Nanobody mutations against a tail assembly chaperone

The nanobody in this run covered a mostly helical surface of its target, a tail assembly chaperone, along with parts of the adjoining loops. That surface mixed leucines and aromatic side chains with polar and charged ones. All structures and changes in binding described here were computed, and none was measured.

Target sequence: MSNSFTLDDIRDAAEAKYGSTEIVLGDGSVCRLLNPLRLKKEKRDQLMALQKEQGDEESDTEELLAKSLLLVAENQKYAKQLLKELDGDLTMLATVFEMFNSGAQVGEASPSQD

Starting nanobody: EVQLVESGGGVVQPGGSLRLSCAASGFNFSKSGLSWVRQAPGKGPEWVSSIRGSEGEQLYADSVKGRFTISRDNSKNTLYLQMNSLRPEDTALYYCARDFFGIFFLLRDYSSQGTLVTVSS

Predicted starting complex, target first:
């Protein structure tokens, strides 16, 4: 039996397995933060570069978090809007990453193969 | 040069407690954010908890909130994870990492030894 899958089928399966985090903004629009495994290589490389910066307490932690948010966001316009709505509240920004990390998963083997 | 060595794992019954330690060297520990990550048999890495270099910012996965407590002792360059009310699903190899926000846990290579926690009756 051969199977045929559309790009939408593949996208839906990837989203189910490597879920994103959605944050509803004040105007009802949605900021979607992608599982890091769904990022293009360039964005993943930039996240890794930020890893080296986080070990320096002289670095502005809020700035590092904001850069990370922009890198994982599906649409940077909504991530910038989210940052404006957070208005420098570091506790809220840290909570966003707590939610993001709790929702992110490394791909398991396949879905159950019963 | 950077070294993170985990210890404190073991076999414990459901509902039990363990305290994990992570001895660190080769970097500025007091200024670094740190995380615990775990990997159950046959599964990918799962972020557990993170702590900032300064006090006040601790993050937890929903699956462990209220049961696990992350802490650090900068004078000993040691990171801790107090695990209470352990469940069979907490069974995993536990690793510490220099990654405060857990953003990179999916991109890291966890080839180090880790410390094994087995929760079984």

Residues were numbered sequentially along each chain, not by an antibody scheme. Each design was made from the current lead and compared with it. The first lead was the starting nanobody, which could not be placed reliably on the target, so its contacts were unknown.

1. S32N replaced a serine in the binder's CDR1 with a somewhat larger amide. The predicted effect on binding to the target was negligible, and the mutation was not kept. The nanobody still had no dependable placement, so there were no contacts to interpret.

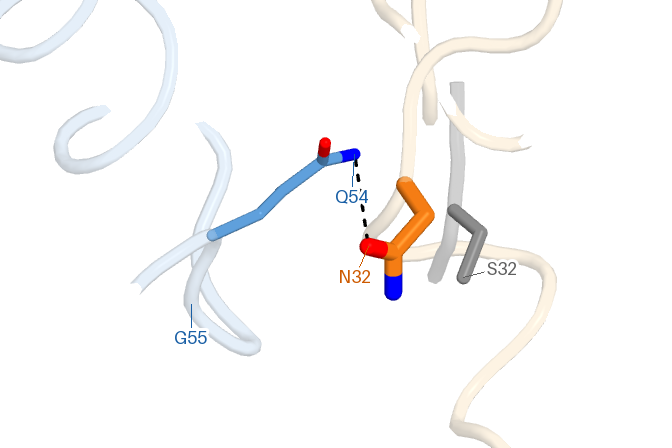
Binder mutation S32N near target Q54 and G55, with the old side chain gray, the new one orange and target residues blue, as in all close-ups. Throughout, dashed lines are the polar contacts of just the one model drawn; only those that persist from model to model count as bonds in the text.

2. L107Y exchanged a CDR3 leucine for a bulkier aromatic residue with a hydroxyl group. What it did to predicted binding was weaken it, and the leucine stayed. The tyrosine may have been too large for the site, but the complex was too uncertain to show this.

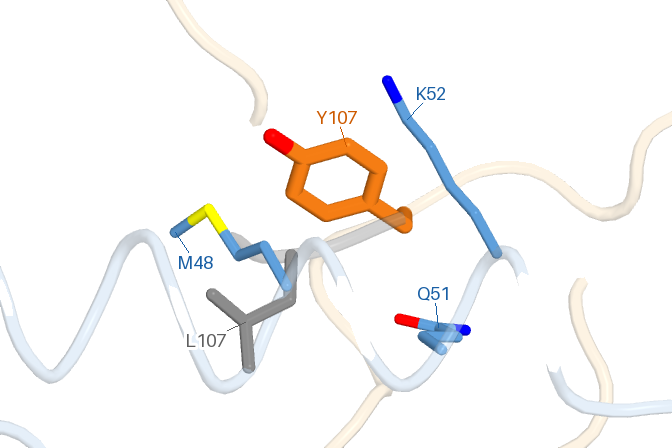
L107Y beside target M48, Q51 and K52, with the old binder laid onto the new pose.

3. D99R and F104I reversed a charge at the start of CDR3 and replaced a ring further along it with a branched side chain. Relative to the current lead, the pair seemed to disfavor complex formation in the prediction, and both were dropped. Neither new residue could be located with confidence, and the loss could not be assigned to either alone.

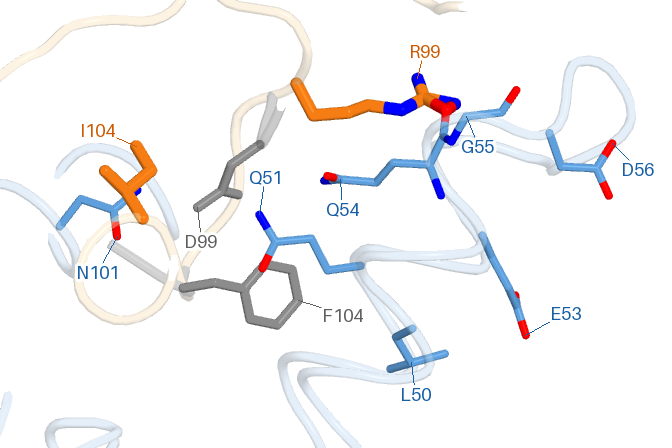
D99R and F104I with nearby target residues, including Q51, Q54, D56 and N101.

4. L59F and F104L added a ring at the edge of CDR2 and removed one from CDR3. Their predicted effect on binding was about neutral, and neither was carried forward. This design did settle into a credible pose, with binder F59 against target A94 and E98, and binder L104 against target L47, M48 and Q51. A better-defined complex was therefore not necessarily a more favorable one.

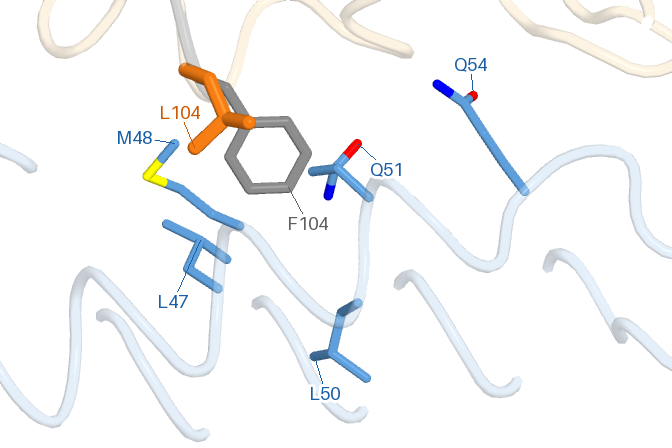
F104L with target L47, M48, L50, Q51 and Q54.

5. F105Y added a hydroxyl group to a CDR3 phenylalanine. This weakened predicted binding, so the current lead stood. The position may have preferred a wholly nonpolar ring, although no trustworthy pose was available to support that reading.

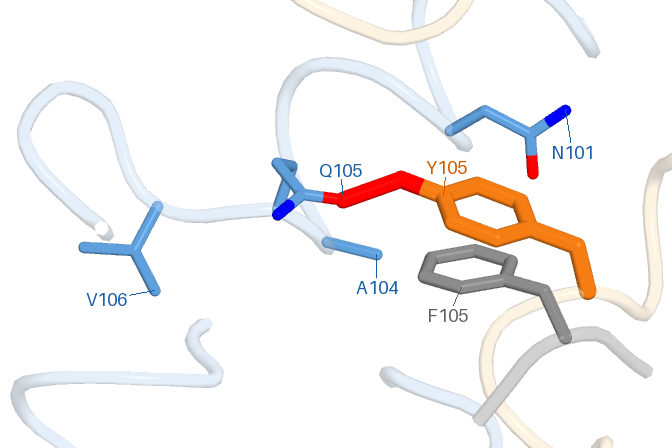
F105Y near target N101, A104, Q105 and V106.

6. L106S turned the neighboring CDR3 leucine into a small polar residue. Compared with the current lead, it appeared to make the modelled complex less favorable, and it was discarded. The binder's position remained unresolved, so the loss of useful hydrophobic surface was only a possible explanation.

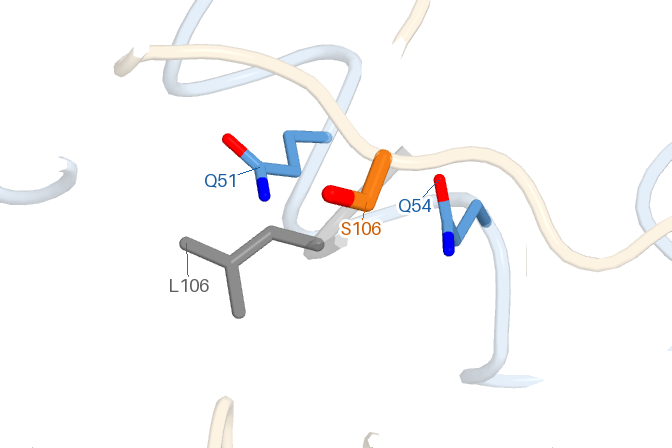
L106S near target Q51 and Q54, with the old binder superimposed on the new pose.

7. S32Y and L59Y placed tyrosines in CDR1 and at the edge of CDR2. The prediction for this pair against the target was unfavorable, and neither was retained. No reliable contacts emerged to explain the result or to separate the two mutations.

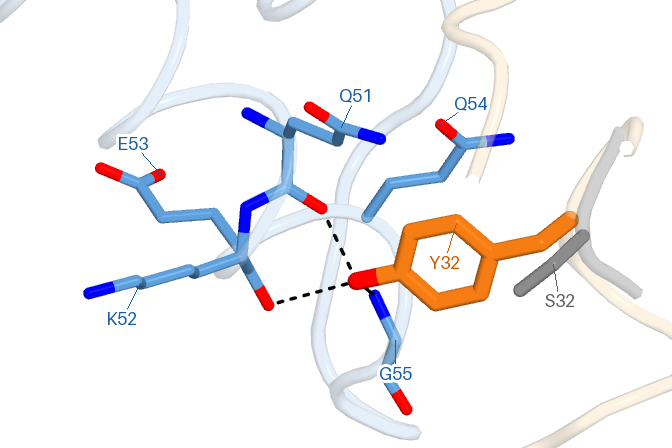
S32Y beside target Q51 through G55, with the old binder laid onto the new pose.

8. R52Y and F101L replaced a charged CDR2 residue with an aromatic one and a CDR3 ring with leucine. What they did to predicted binding was strengthen it, and this design became the current lead. The pose was now well defined. Binder Y52 rested on target T61, while binder L101 touched target L65 and made a backbone hydrogen bond to target N101. Both side chains plausibly fitted this helical patch better than their predecessors, but neither mutation was tested alone.

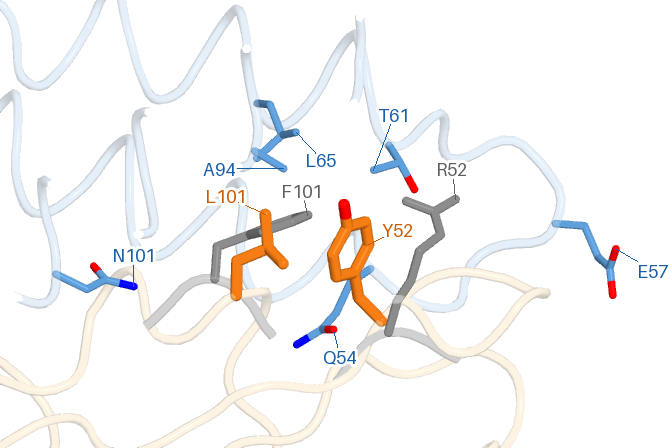
R52Y and F101L with target residues including T61, L65, A94 and N101.

9. F104A and L107N removed hydrophobic bulk from CDR3. Binder F104 had lain against target L47, M48 and Q51, and binder L107 against target P36, L37 and R44. Predicted binding came out about the same, and the pair was not adopted. A104 had no lasting contact, N107 touched target M48, and the nanobody shifted. It lost packing on target L65, F97 and A104 but gained contact with target G55 and hydrogen bonds to target T91 and Q105, which may have compensated.

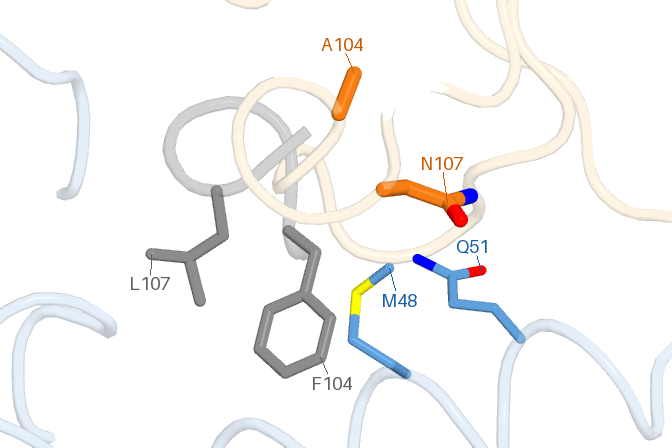
F104A and L107N near target M48 and Q51, with the old binder overlaid on the new pose.

10. F100L shrank a binder CDR3 residue that had touched target Q54, T61, L64 and L65 and made a backbone hydrogen bond to target Q51. Relative to the current lead, it was predicted to favor complex formation, and it was carried forward. L100 kept the hydrogen bond and the contacts with target L64 and L65. Elsewhere, binder L101 reached target A94, and binder D62 lost a backbone hydrogen bond to target S102. Leucine probably fitted against the target's leucines more comfortably than the ring had, despite its shorter reach.

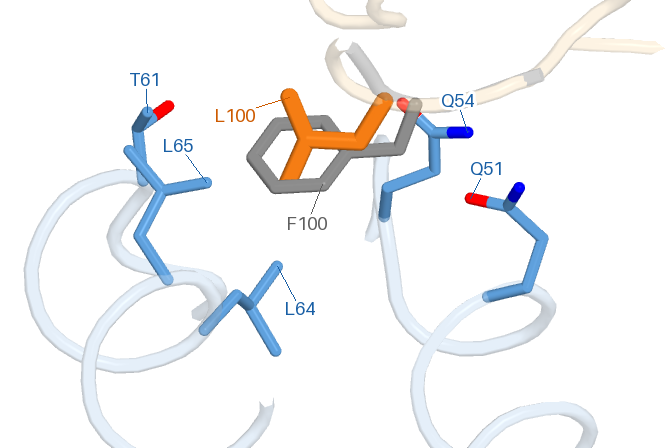
Binder F100L with target Q51, Q54, T61, L64 and L65.

11. F105D put a short acidic side chain in place of a CDR3 ring that had leaned on target N101. The computed effect on binding was unfavorable, and the phenylalanine stayed. D105 made no consistent contact, and the pose moved. Some new packing formed, but binder D99 lost its hydrogen bond to target Q51, and binder L100 and L101 left target L64 and L65, respectively. Together with F105Y, this suggested that a nonpolar ring here helped to shape the loop.

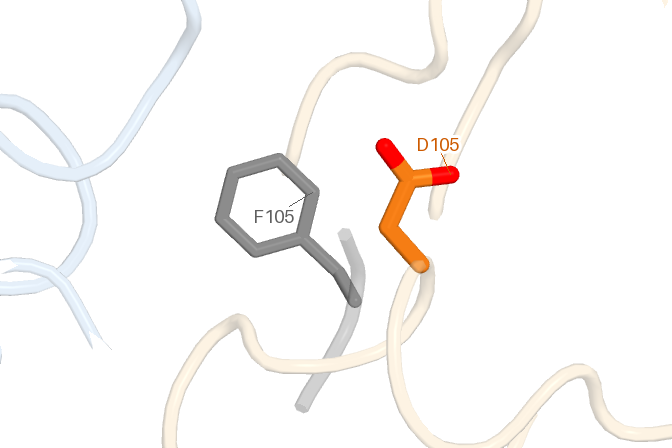
F105D with the old binder laid onto the new pose and no target residue close enough to be drawn.

12. D99E lengthened, by one methylene, the CDR3 aspartate that had hydrogen-bonded to target Q51. What this did to predicted binding was weaken it greatly, and it was rejected. The nanobody could no longer be positioned with confidence. Because the charge was unchanged, the likely problem was geometry, with the site needing a short side chain. The earlier design containing D99R was consistent with that view.

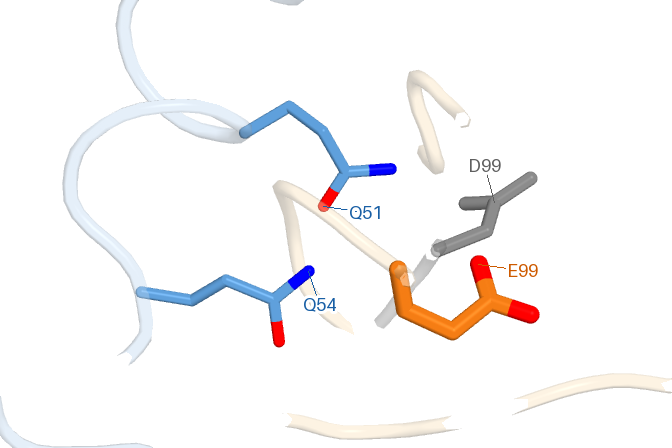
D99E near target Q51 and Q54, with the variant laid onto the earlier design's pose.

13. E57I replaced a CDR2 glutamate that had made no persistent contact with the target. Against the current lead, the mutation seemed to favor the modelled complex, and it was kept. I57 packed against target L90 and A94, apparently giving that nonpolar patch a partner better suited than a carboxylate. Nearby, binder E55 gained a hydrogen bond to target T61 and contact with target L90, and binder Y52 reached target L65. CDR3 gave up some packing on target A94, F97 and N101.

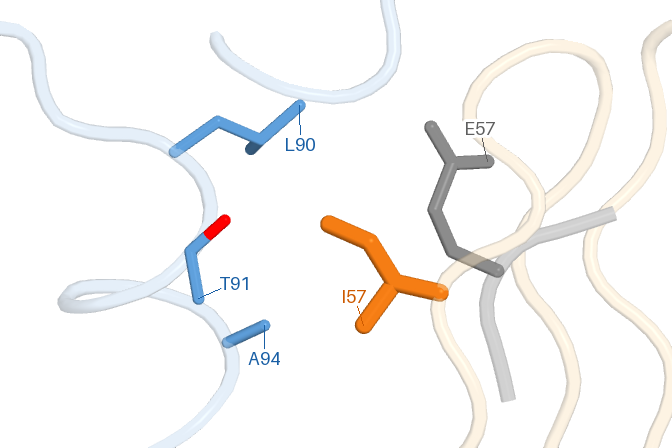
E57I with target L90, T91 and A94.

14. L34M changed a residue at the end of CDR1 that had no regular target contact, and I103F enlarged a CDR3 residue that had touched target P36 and F100. The predicted effect was favorable, and both entered the current lead. F103 retained those contacts and extended to target L47, V72 and F97, while M34 still did not engage the target. Fuller occupation of a hydrophobic pocket was a plausible reason, but an internal contribution from M34 could not be excluded.

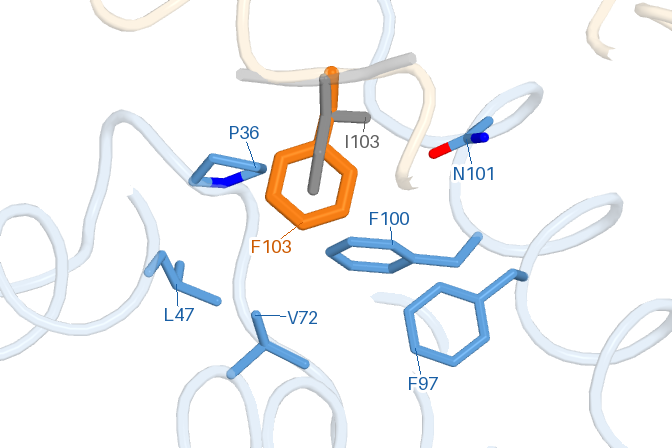
I103F among target P36, L47, V72, F97, F100 and N101.

15. L107P introduced proline where the CDR3 leucine had met target P36, R44 and M48. It weakened predicted binding and was set aside. P107 touched only target M48. Binder F105 and L106 picked up packing, but binder R98 lost its hydrogen bonds to target Q51 and Q54. Since asparagine at 107 had been tolerated alongside F104A with similarly reduced contact, proline's constraint on the backbone seemed a likelier cause than lost packing alone.

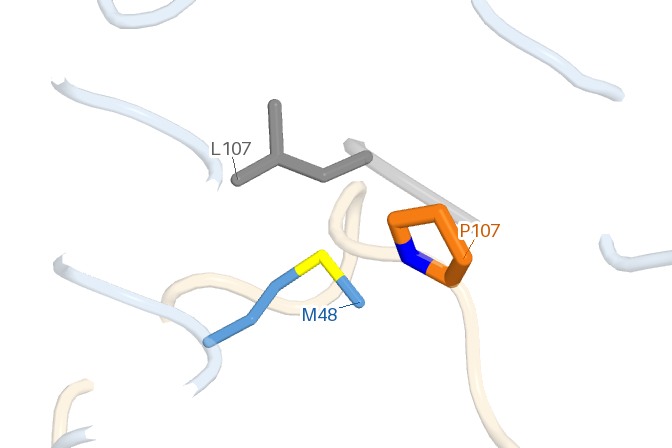
L107P beside target M48, with the old binder superimposed on the new pose.

16. I57Y put a large aromatic residue at the CDR2 position that had rested on target L90 and A94. Relative to the current lead, it was predicted to disfavor complex formation strongly, so isoleucine remained. Y57 touched target L90 and T91 and hydrogen-bonded to the latter, but no longer met target A94. The ring may have fitted poorly where a compact side chain had sat, although the modest contact changes did not explain the size of the loss.

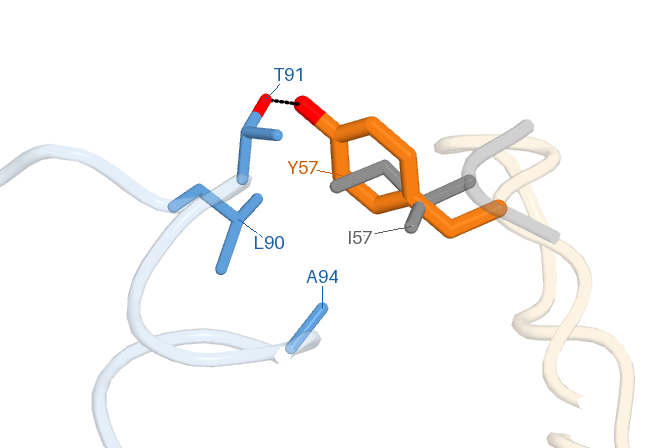
I57Y with target L90, T91 and A94.

17. F104A, this time alone, removed the CDR3 ring that had covered target L47, M48 and Q51. Essentially no effect on binding was predicted, and the current lead was unchanged. A104 made no stable contact, and binder R98 lost a backbone hydrogen bond, but binder N28, L101 and D109 gained packing on target G55, Q51 and M48, respectively. The ring appeared dispensable, perhaps because other residues could cover part of the same surface.

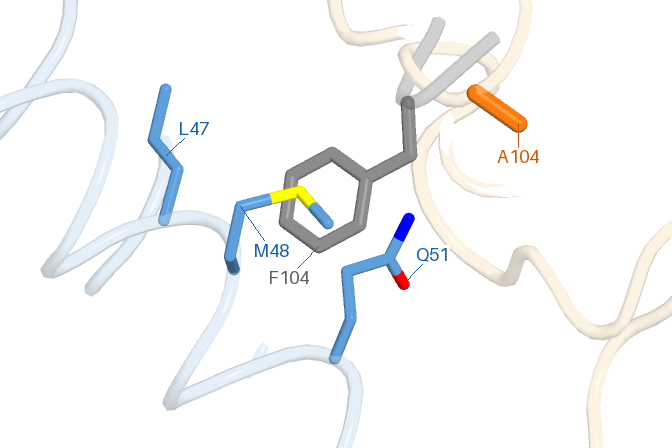
F104A with target L47, M48 and Q51.

18. L101H placed a polar ring at a CDR3 position that had touched target S68 and F97 and made a backbone hydrogen bond to target N101. What it did to computed binding was weaken it, and the leucine was retained. H101 kept those contacts and added a hydrogen bond to target S68, while binder R98, F104 and L106 each lost some packing. Burying a polar ring beside target F97 may have cost more than the new bond returned.

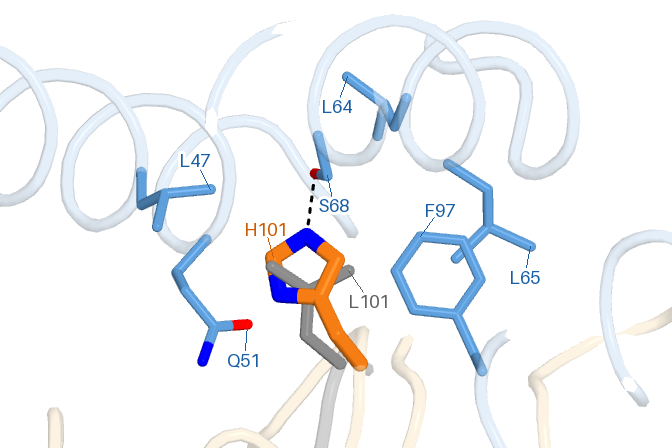
L101H with target residues including L64, L65, S68 and F97.

The best design overall was design 14, which carried L34M, R52Y, E57I, F100L, F101L and I103F. It was predicted to bind far better than the starting nanobody, and its interface was modelled with confidence.

Final nanobody: EVQLVESGGGVVQPGGSLRLSCAASGFNFSKSGMSWVRQAPGKGPEWVSSIYGSEGIQLYADSVKGRFTISRDNSKNTLYLQMNSLRPEDTALYYCARDLLGFFFLLRDYSSQGTLVTVSS

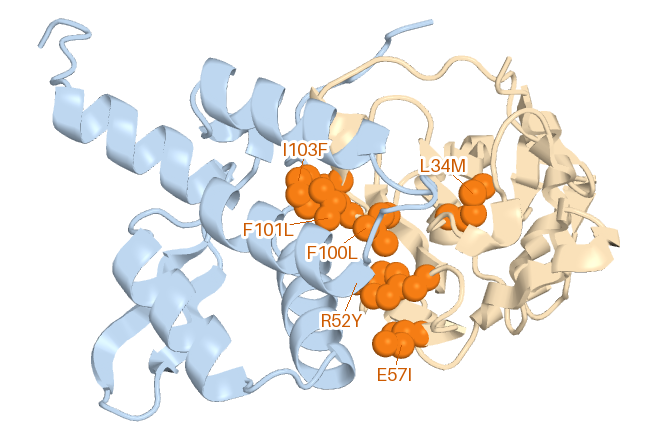
The whole final complex, with the target pale blue, the binder pale orange and the side chains that differ from the start as orange spheres.

The predictions favored a hydrophobic CDR3 with side chains sized to each site. Leucine suited binder position 100, against target L64 and L65. Leucine at 101 met target S68 and F97, and phenylalanine at 103 occupied the pocket of target P36, L47, V72, F97 and F100, although each of these arrived with a second mutation. Binder L106 and L107 together covered target P36, L37, R44 and M48, whereas position 104 tolerated even alanine.

In CDR2, the predictions favored a compact nonpolar residue at 57 against target L90 and A94, with binder Y52 lying on target T61, L65 and A94. Polar contacts surrounded this core: binder R98 with target Q51 and Q54, binder E55 with target T61, and a salt bridge from binder K65 to target E98.

The predictions argued against lengthening binder D99, adding polarity at 101, 105 or 106, placing tyrosine at 57 or 107, and placing proline at 107. At both 57 and 101, a well-fitted aliphatic side chain was favored over a ring that offered an extra hydrogen bond.